# Fitting a nanobody to a tryptophan on an actinomycete DNA-binding protein

A tryptophan lies on a β-strand of the target, a DNA-binding protein from Actinomycetes, with a tyrosine, an isoleucine and acidic side chains nearby. The binder is a 119-residue nanobody docked against this surface. Every structure and every change in binding described here is a computer prediction, not an experimental observation.

Target sequence: MDANVIASLDPIRLAGARCAECGTTTFPAQADCPRCARRTMNRIELPTEGVLWTWTTQTFQPKAPYAAPSTGFEPFPVGYVDLGDVIVEARLEADPEALRVGTRMRLVPLTLLVDGGQPVIGYAFAPATGGSA

Starting nanobody: QVQLVESGGGLVQAGGSLRLSCAASGYTDYIVNMGWYRQAPGKERELVAGIDAGDGGTYYADSVKGRFTISRDNAKNTVYLQMNSLKPEDTAVYYCAAIREDGPLIKYWGQGTQVTVSS

Structure prediction before any mutation:
Amino acid sequence: MDANVIASLDPIRLAGARCAECGTTTFPAQADCPRCARRTMNRIELPTEGVLWTWTTQTFQPKAPYAAPSTGFEPFPVGYVDLGDVIVEARLEADPEALRVGTRMRLVPLTLLVDGGQPVIGYAFAPATGGSA
Amino acid sequence: QVQLVESGGGLVQAGGSLRLSCAASGYTDYIVNMGWYRQAPGKERELVAGIDAGDGGTYYADSVKGRFTISRDNAKNTVYLQMNSLKPEDTAVYYCAAIREDGPLIKYWGQGTQVTVSS
Repeated sequence: MDANVIASLDPIRLAGARCAECGTTTFPAQADCPRCARRTMNRIELPTEGVLWTWTTQTFQPKAPYAAPSTGFEPFPVGYVDLGDVIVEARLEADPEALRVGTRMRLVPLTLLVDGGQPVIGYAFAPATGGSA
Repeated sequence: QVQLVESGGGLVQAGGSLRLSCAASGYTDYIVNMGWYRQAPGKERELVAGIDAGDGGTYYADSVKGRFTISRDNAKNTVYLQMNSLKPEDTAVYYCAAIREDGPLIKYWGQGTQVTVSS
């Protein structure tokens, strides 16, 4: 994965950047501040929890690296997760019927495909329903 | 940059109504979503309602569903929040928010407008 997207895999962490001048936070990480138009961004790890703003359903098979399961493509939810200073668009690991505006969400790893026995790992958010299970 | 200006807040009796407005200006191309948050004293800011800039789909927190309606003026970069059947627990500062996609998704906030619901 791109180091500007994934800061680490175990535990999974997202890479972002925060402007030293105005505090603007981005995902993915980048050097230039979109508000200041200067190279003022410092790399940070983003929070691992947030709240669900909105979602929609991906209703047709995405392109690579997505691979449909052997049973065929099934739609899945994609949404905006508000991490406080930044919004992240992500696949949601949840039953769409259970999603609500404001659902607390936590960052989880997502296996996108298995290539020659090696998993390709991305990220998703899942409901933060107590975490013990 | 995007500037968001809220208006329409005030003092209202329980059971009453208010209509909030949020006007967006500046670099408003690529706004993908707009919405309203609120923050009561001593509480975290919570998402109230939002509207998709593309298909106009709306979404609401359970606490306001059926009482609040978000809408958008197609000719303007303005969203509205119609608040009916107001309750004292709706008292908060209401903030307009927008998500602009220009590579990253950038969240913009308004300055907020006070809504006070008295019993």

Numbering runs sequentially along each chain, without an antibody scheme. At the start, the nanobody's Asn33, Tyr37, Leu47, Tyr59, Ala97 and Ile99 surround target Trp53, while its CDR3 loop also covers target Tyr80 and Ile87. Each trial edits the parent, the best design so far. Edited residues always belong to the nanobody, and the residues they touch belong to the target.

## The Tyr80 patch and the surroundings of Trp53

Trial 1 changes Val32 to Ile in CDR1 and Leu105 to Val in CDR3. Both original residues rest on target Tyr80, and the leucine also reaches Ile87. Predicted affinity decreases sharply, and the complex cannot be modelled with confidence. Valine may be too short to span the two target residues, though either edit could be responsible.

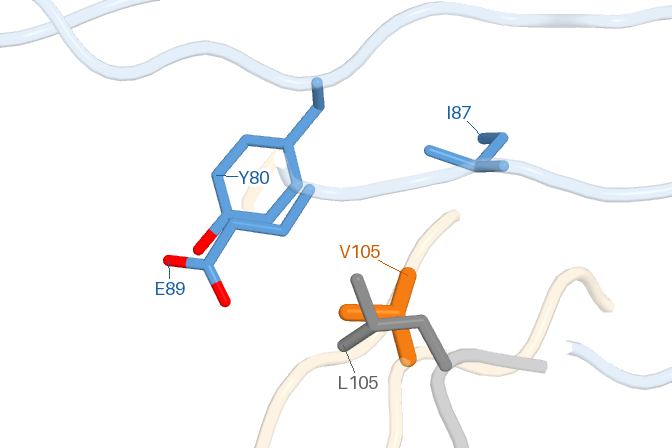
Leu105 to Val near target Tyr80, Ile87 and Glu89, with the old side chain gray, the new one orange and target residues blue. Throughout, dashed lines are the polar contacts of just the one model drawn; some don't hold up in repeat predictions, and the text doesn't count them.

Trial 2 makes Val32 to Ile alone, adding a carbon to the side chain that leans on Tyr80. Predicted affinity decreases, though less steeply, and the docking is again uncertain. A larger branched group may fit poorly here, and the comparison suggests that Val105 added a cost of its own.

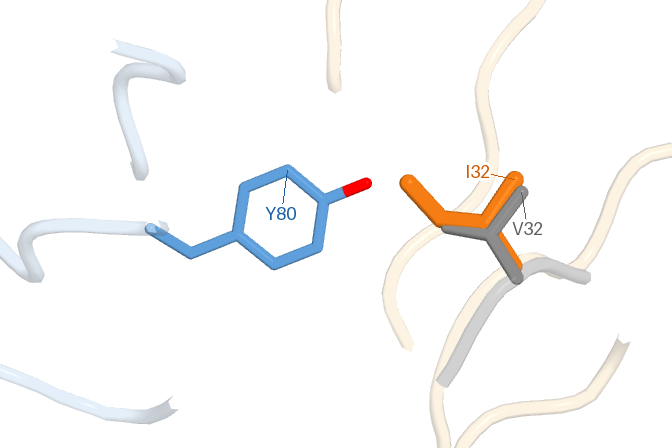
Val32 to Ile beside target Tyr80.

Trial 3 pairs Val32 to Ile, at the same Tyr80 contact, with Gly50 to Asn in CDR2, where the glycine has no lasting partner. The result is a large decrease in predicted affinity, with no reliable placement. Since Ile32 alone costs less, the asparagine probably does further harm, perhaps by crowding the space near Trp53.

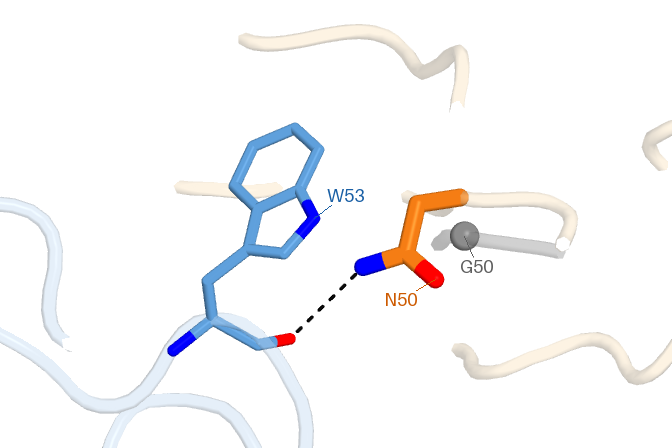
Gly50 to Asn near target Trp53.

Trial 4 changes Gly35 to Gln in CDR1 and Tyr59 to Leu in CDR2. The glycine just grazes Trp53, while the tyrosine hydrogen-bonds to it and lies against Trp53, Thr54 and Val101. Predicted affinity decreases, and the new contacts are too uncertain to read. Losing the aromatic ring and filling the glycine's gap are both plausible causes.

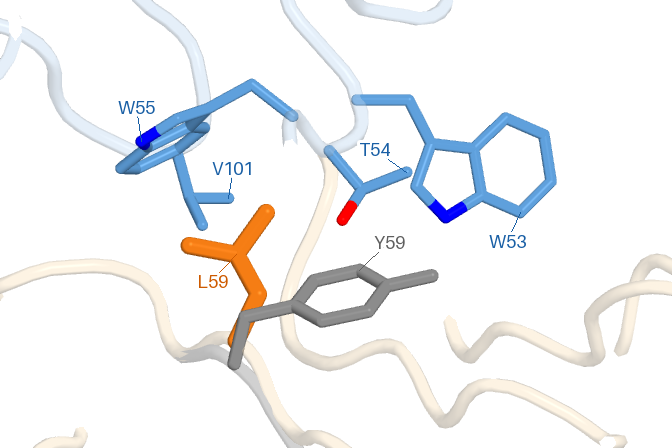
Tyr59 to Leu, overlaid on the parent's pose, with target Trp53, Thr54, Trp55 and Val101.

In trial 5, Gly35 to Ser, at the edge of Trp53, accompanies Lys107 to Phe in CDR3. The lysine forms a salt bridge with Asp82, hydrogen-bonds to the Gly84 backbone and leans on Ile87. Predicted affinity decreases steeply, leaving no dependable pose. Phenylalanine can make neither polar interaction, a likely explanation, although the serine may contribute.

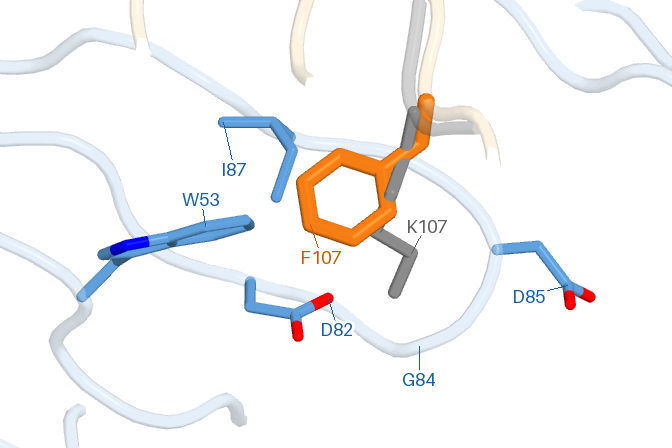
Lys107 to Phe, overlaid on the parent's pose, near target Asp82, Gly84, Asp85 and Ile87.

## CDR3 and CDR1 around Glu89 and Ile87

Trial 6 makes two CDR3 edits, Glu101 to Arg and Ile106 to Leu. The glutamate has no steady partner, and the isoleucine sits against target Pro34. Predicted affinity increases, and this design becomes the parent. Arg101 forms a salt bridge with Glu89, Leu106 keeps the proline contact, and the nanobody's Tyr59 gains a hydrogen bond to the backbone of target Trp55. Placing a positive charge by an acid is the likeliest benefit, but the edits are not separated.

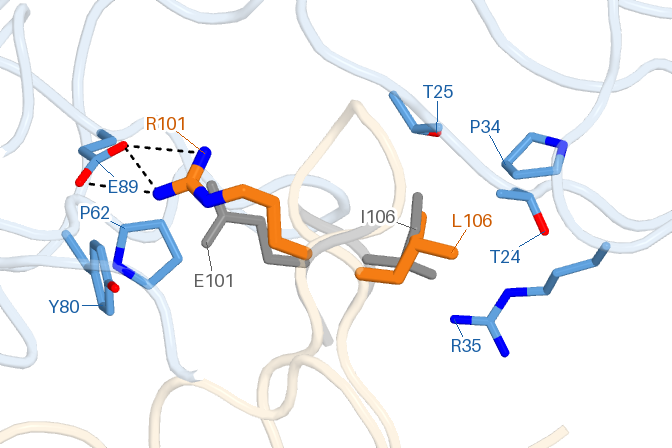
Glu101 to Arg and Ile106 to Leu, with target Pro34, Arg35, Tyr80 and Glu89.

Trial 7 combines Asn33 to Ala in CDR1 with Leu105 to Phe. In this parent the asparagine only brushes Thr54 and Tyr80, while the leucine packs against Tyr80 and Ile87. A large decrease in predicted affinity follows, without a trustworthy complex. The rigid ring may not fit where leucine does, though the alanine could also matter.

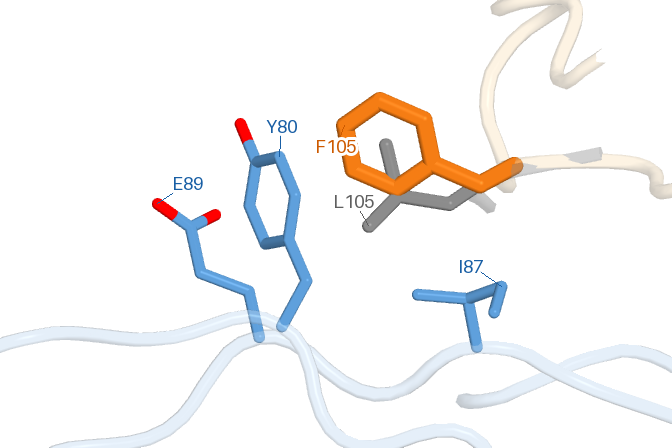
Leu105 to Phe near target Tyr80, Ile87 and Glu89.

Trial 8 changes Asp29 to Tyr and Ile31 to Trp, at CDR1 positions that make no consistent contact. Predicted affinity decreases. Neither ring finds a partner, although the nanobody's Asn33 settles against target Tyr80. The contacts do not explain the loss.

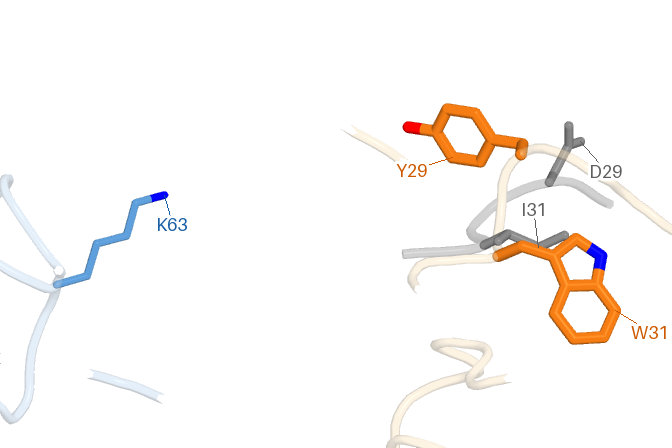
Asp29 to Tyr and Ile31 to Trp, with target Lys63.

Trial 9 brings together Tyr30 to Gln in CDR1 and Ile99 to Tyr in CDR3. The tyrosine has no stable contact, whereas the isoleucine lies on Tyr80 and Ile87. Predicted affinity decreases greatly, and the binding mode becomes uncertain. I suspect a ring is too bulky at position 99, but Tyr30 might also support its own loop.

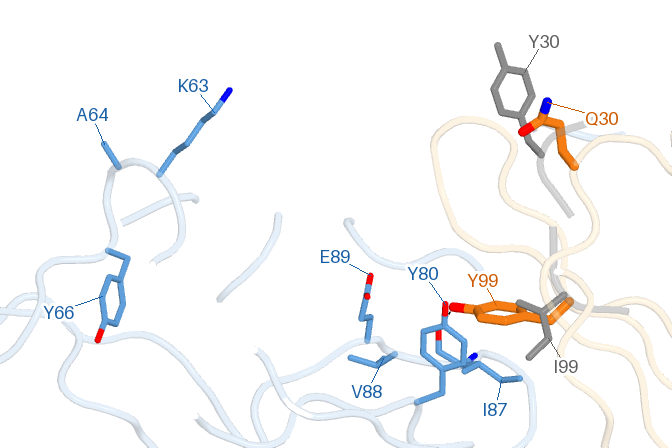
Ile99 to Tyr and Tyr30 to Gln, with target Lys63, Tyr66, Tyr80, Ile87 and Glu89.

Trial 10 repeats Asn33 to Ala, at its light contact with Thr54 and Tyr80, now alongside Leu105 to Gly, which removes the side chain covering Tyr80 and Ile87. Again predicted affinity decreases sharply, with no convincing pose. Glycine would leave a hydrophobic gap and loosen the loop. Because trial 7 shares Ala33, that edit remains a suspect too.

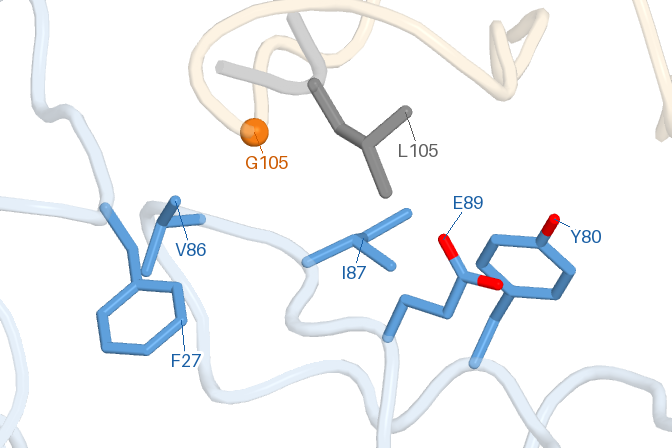
Leu105 to Gly near target Tyr80, Val86, Ile87 and Glu89.

## The Thr26 edge and neighbouring contacts

Trial 11 changes Pro104 to Ile in CDR3, where the proline touches target Thr26 and Gln30. Predicted affinity increases, so the edit passes into the parent. Isoleucine packs against Thr26 and Pro34. Elsewhere, the nanobody's Asn33 meets target Tyr80, its Tyr37 hydrogen-bonds to Trp53, and its Glu44 pairs with target Arg104, while its Tyr59 and Lys107 lose hydrogen bonds involving target Trp55 and Arg35. Such scattered changes suggest that replacing proline lets the whole binder reseat.

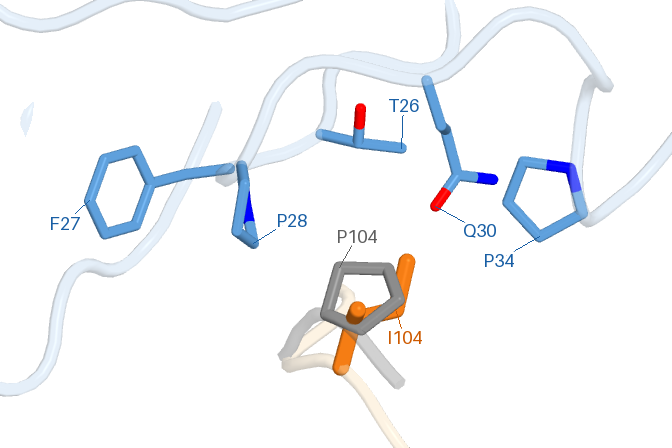
Pro104 to Ile among target Thr26, Phe27, Pro28, Gln30 and Pro34.

Trial 12 makes only Leu105 to Ile. The leucine now touches Glu89 as well as Tyr80 and Ile87. Predicted affinity decreases steeply, and the model no longer settles on a pose. The two residues are isomers, so shape seems decisive: isoleucine branches next to the backbone, as does the valine of trial 1.

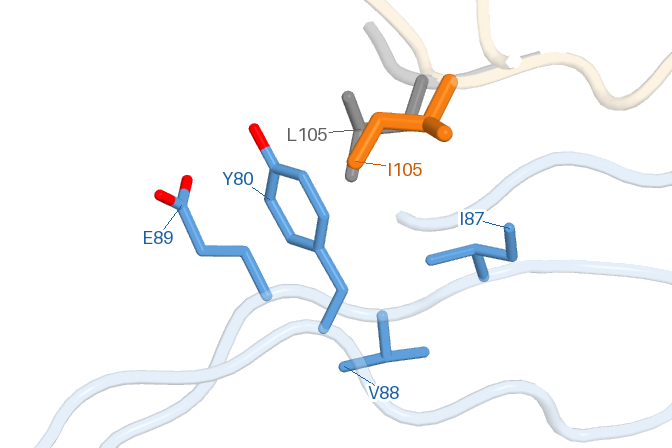
Leu105 to Ile near target Tyr80, Ile87, Val88 and Glu89.

Trial 13 changes Tyr59 to Phe and Ile104 to Phe. The tyrosine covers Trp53, Thr54 and Val101, and the isoleucine meets Thr26 and Pro34. Here predicted affinity decreases. Phe59 keeps the same partners, while Phe104 leaves Pro34 and spreads across Thr26, Phe27, Pro28 and Gln30. The salt bridge from nanobody Glu44 to target Arg104 disappears, so the larger ring may shift the binder, or the missing hydroxyl may matter.

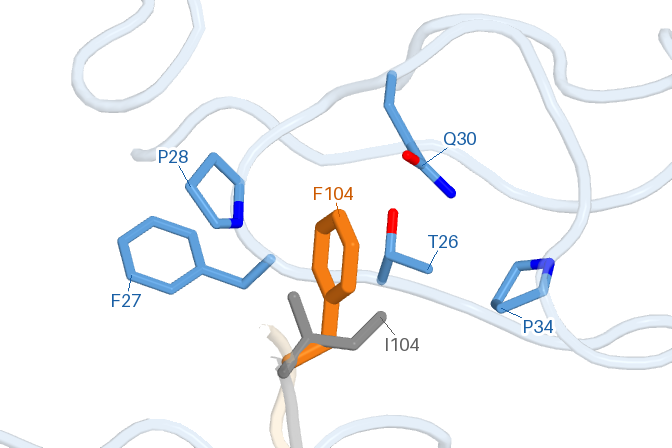
Ile104 to Phe among target Thr26, Phe27, Pro28, Gln30 and Pro34.

## The acidic residues Glu89 and Asp82

Trial 14 couples Asp52 to Glu, at a CDR2 position without a regular partner, with Arg101 to Glu, at the salt bridge to Glu89. Predicted affinity decreases. Glu52 scarcely reaches Thr54, Glu101 lies close to the like-charged Glu89, and the nanobody's Tyr37 loses its hydrogen bond to Trp53. Repulsion is the natural reading, and it agrees with trial 6.

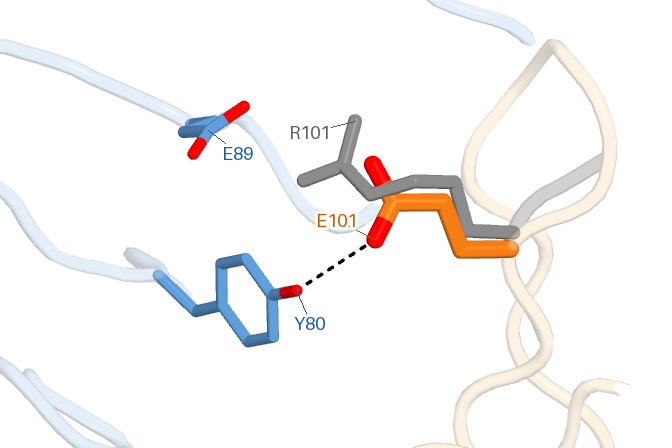
Arg101 to Glu beside target Tyr80 and Glu89.

Trial 15 changes Asn33 to Ile and Lys107 to Gln. The asparagine packs on Trp53 and Tyr80, and the lysine engages Asp82, Gly84 and Ile87. The decrease in predicted affinity is large. Ile33 retains both partners, but Gln107 keeps only Ile87. The nanobody's Arg45 takes up a hydrogen bond to the Gly84 backbone, while its Glu44, Tyr59 and Ile99 lose contacts. As in trial 5, removing the charge opposite Asp82 is the probable cause.

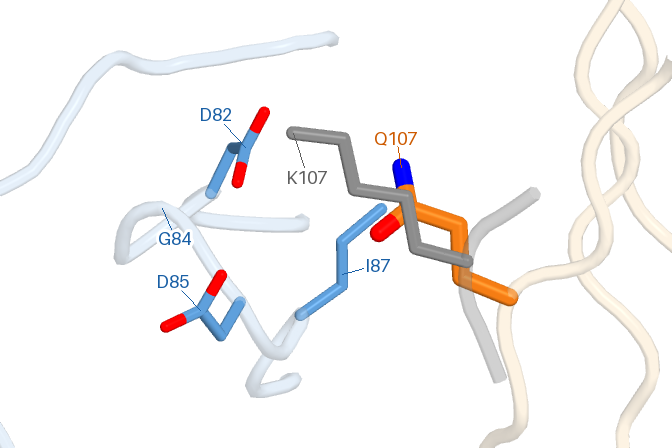
Lys107 to Gln near target Asp82, Gly84, Asp85 and Ile87.

## The rings of Tyr80 and Trp53

Trial 16 edits CDR1 with Val32 to Glu and Met34 to Val. The original valine rests on Tyr80, and the methionine hardly touches Trp53. Predicted affinity increases, and both edits are carried forward. Glu32 hydrogen-bonds to Tyr80, while Val34 stays marginal. The nanobody's Leu47 gains target Val51, and its Tyr108 leaves target Arg35. A flexible polar side chain may suit the tyrosine's hydroxyl better than isoleucine does, though Val34 could help from within the fold.

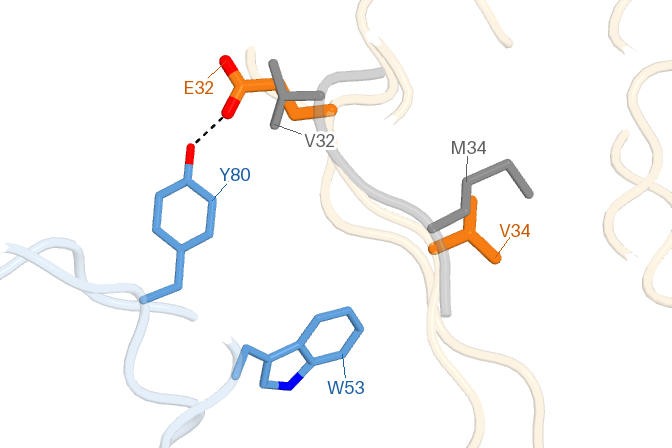
Val32 to Glu and Met34 to Val, with target Trp53 and Tyr80.

Trial 17 changes Tyr59 to Trp, enlarging the ring that lies on Trp53, Thr54 and Val101. Predicted affinity decreases. Tryptophan touches the same residues, but the nanobody's Leu47 loses target Val51. Taken with the leucine and phenylalanine variants, this suggests that tyrosine's particular size and polarity suit the spot.

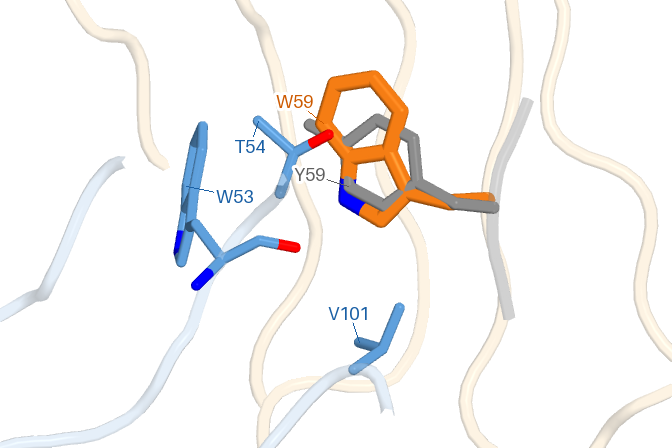
Tyr59 to Trp against target Trp53, Thr54 and Val101.

Trial 18 makes Ile99 to Leu and Ile104 to Asn. Ile99 contacts Trp53, Tyr80 and Ile87, and Ile104 rests on Thr26. The pair decreases predicted affinity. Leu99 keeps its partners, and Asn104 hydrogen-bonds to Gln30 and touches Pro34, but the contact between nanobody Leu47 and target Val51 is lost. The new hydrogen bond may not repay the hydrophobic packing given up, or leucine may fit less snugly.

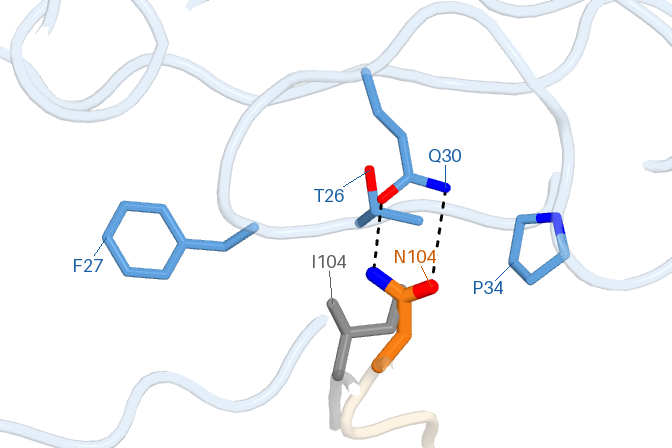
Ile104 to Asn among target Thr26, Phe27, Gln30 and Pro34.

## What the target asks of a binder

The best design comes from trial 16 and carries Glu32, Val34, Arg101, Ile104 and Leu106. Its predicted affinity is far above that of the start, and its interface is modelled with confidence.

Final nanobody: QVQLVESGGGLVQAGGSLRLSCAASGYTDYIENVGWYRQAPGKERELVAGIDAGDGGTYYADSVKGRFTISRDNAKNTVYLQMNSLKPEDTAVYYCAAIRRDGILLKYWGQGTQVTVSS

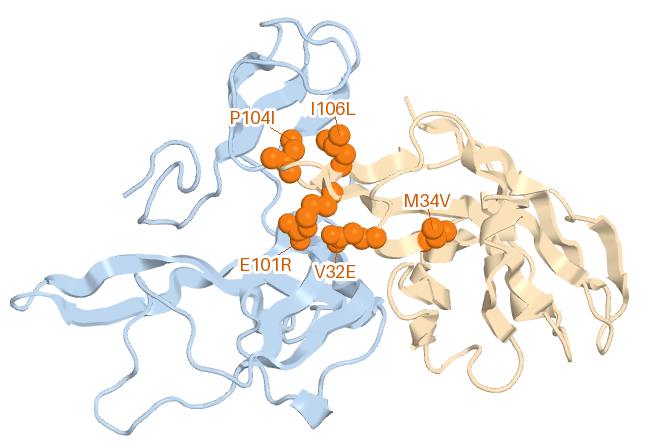
The final complex, with the target pale blue, the nanobody pale orange and the side chains that differ from the start as orange spheres.

The predictions favor a closely fitted core. Target Trp53 is enclosed by the binder's Asn33, Tyr37, Leu47, Tyr59, Ala97 and Ile99, with tyrosine preferred at 59 and room apparently needed at Gly35 and Gly50. Target Tyr80 and Ile87 take aliphatic side chains from Ile99 and Leu105, where even leucine's isomer is strongly disfavored.

Around that core, the predictions favor complementary charge: binder Lys107 opposite Asp82, and binder Arg101 opposite Glu89. The framework's Asp62 and Glu44 meet target Arg100 and Arg104, though neither was edited. Binder Glu32 offers Tyr80 a hydrogen bond, while Ile104 and Leu106 give hydrophobic cover to Thr26 and Pro34.

The changes to avoid are an acid at binder position 101, a neutral residue at 107, isoleucine at 32, replacements for Leu105, and extra aromatic bulk in the core or on the idle part of CDR1. Much of this rests on paired edits, so the firmest lessons are the isolated ones: Ile104 over proline, Val32 over isoleucine, Tyr59 over tryptophan, and Leu105 over isoleucine.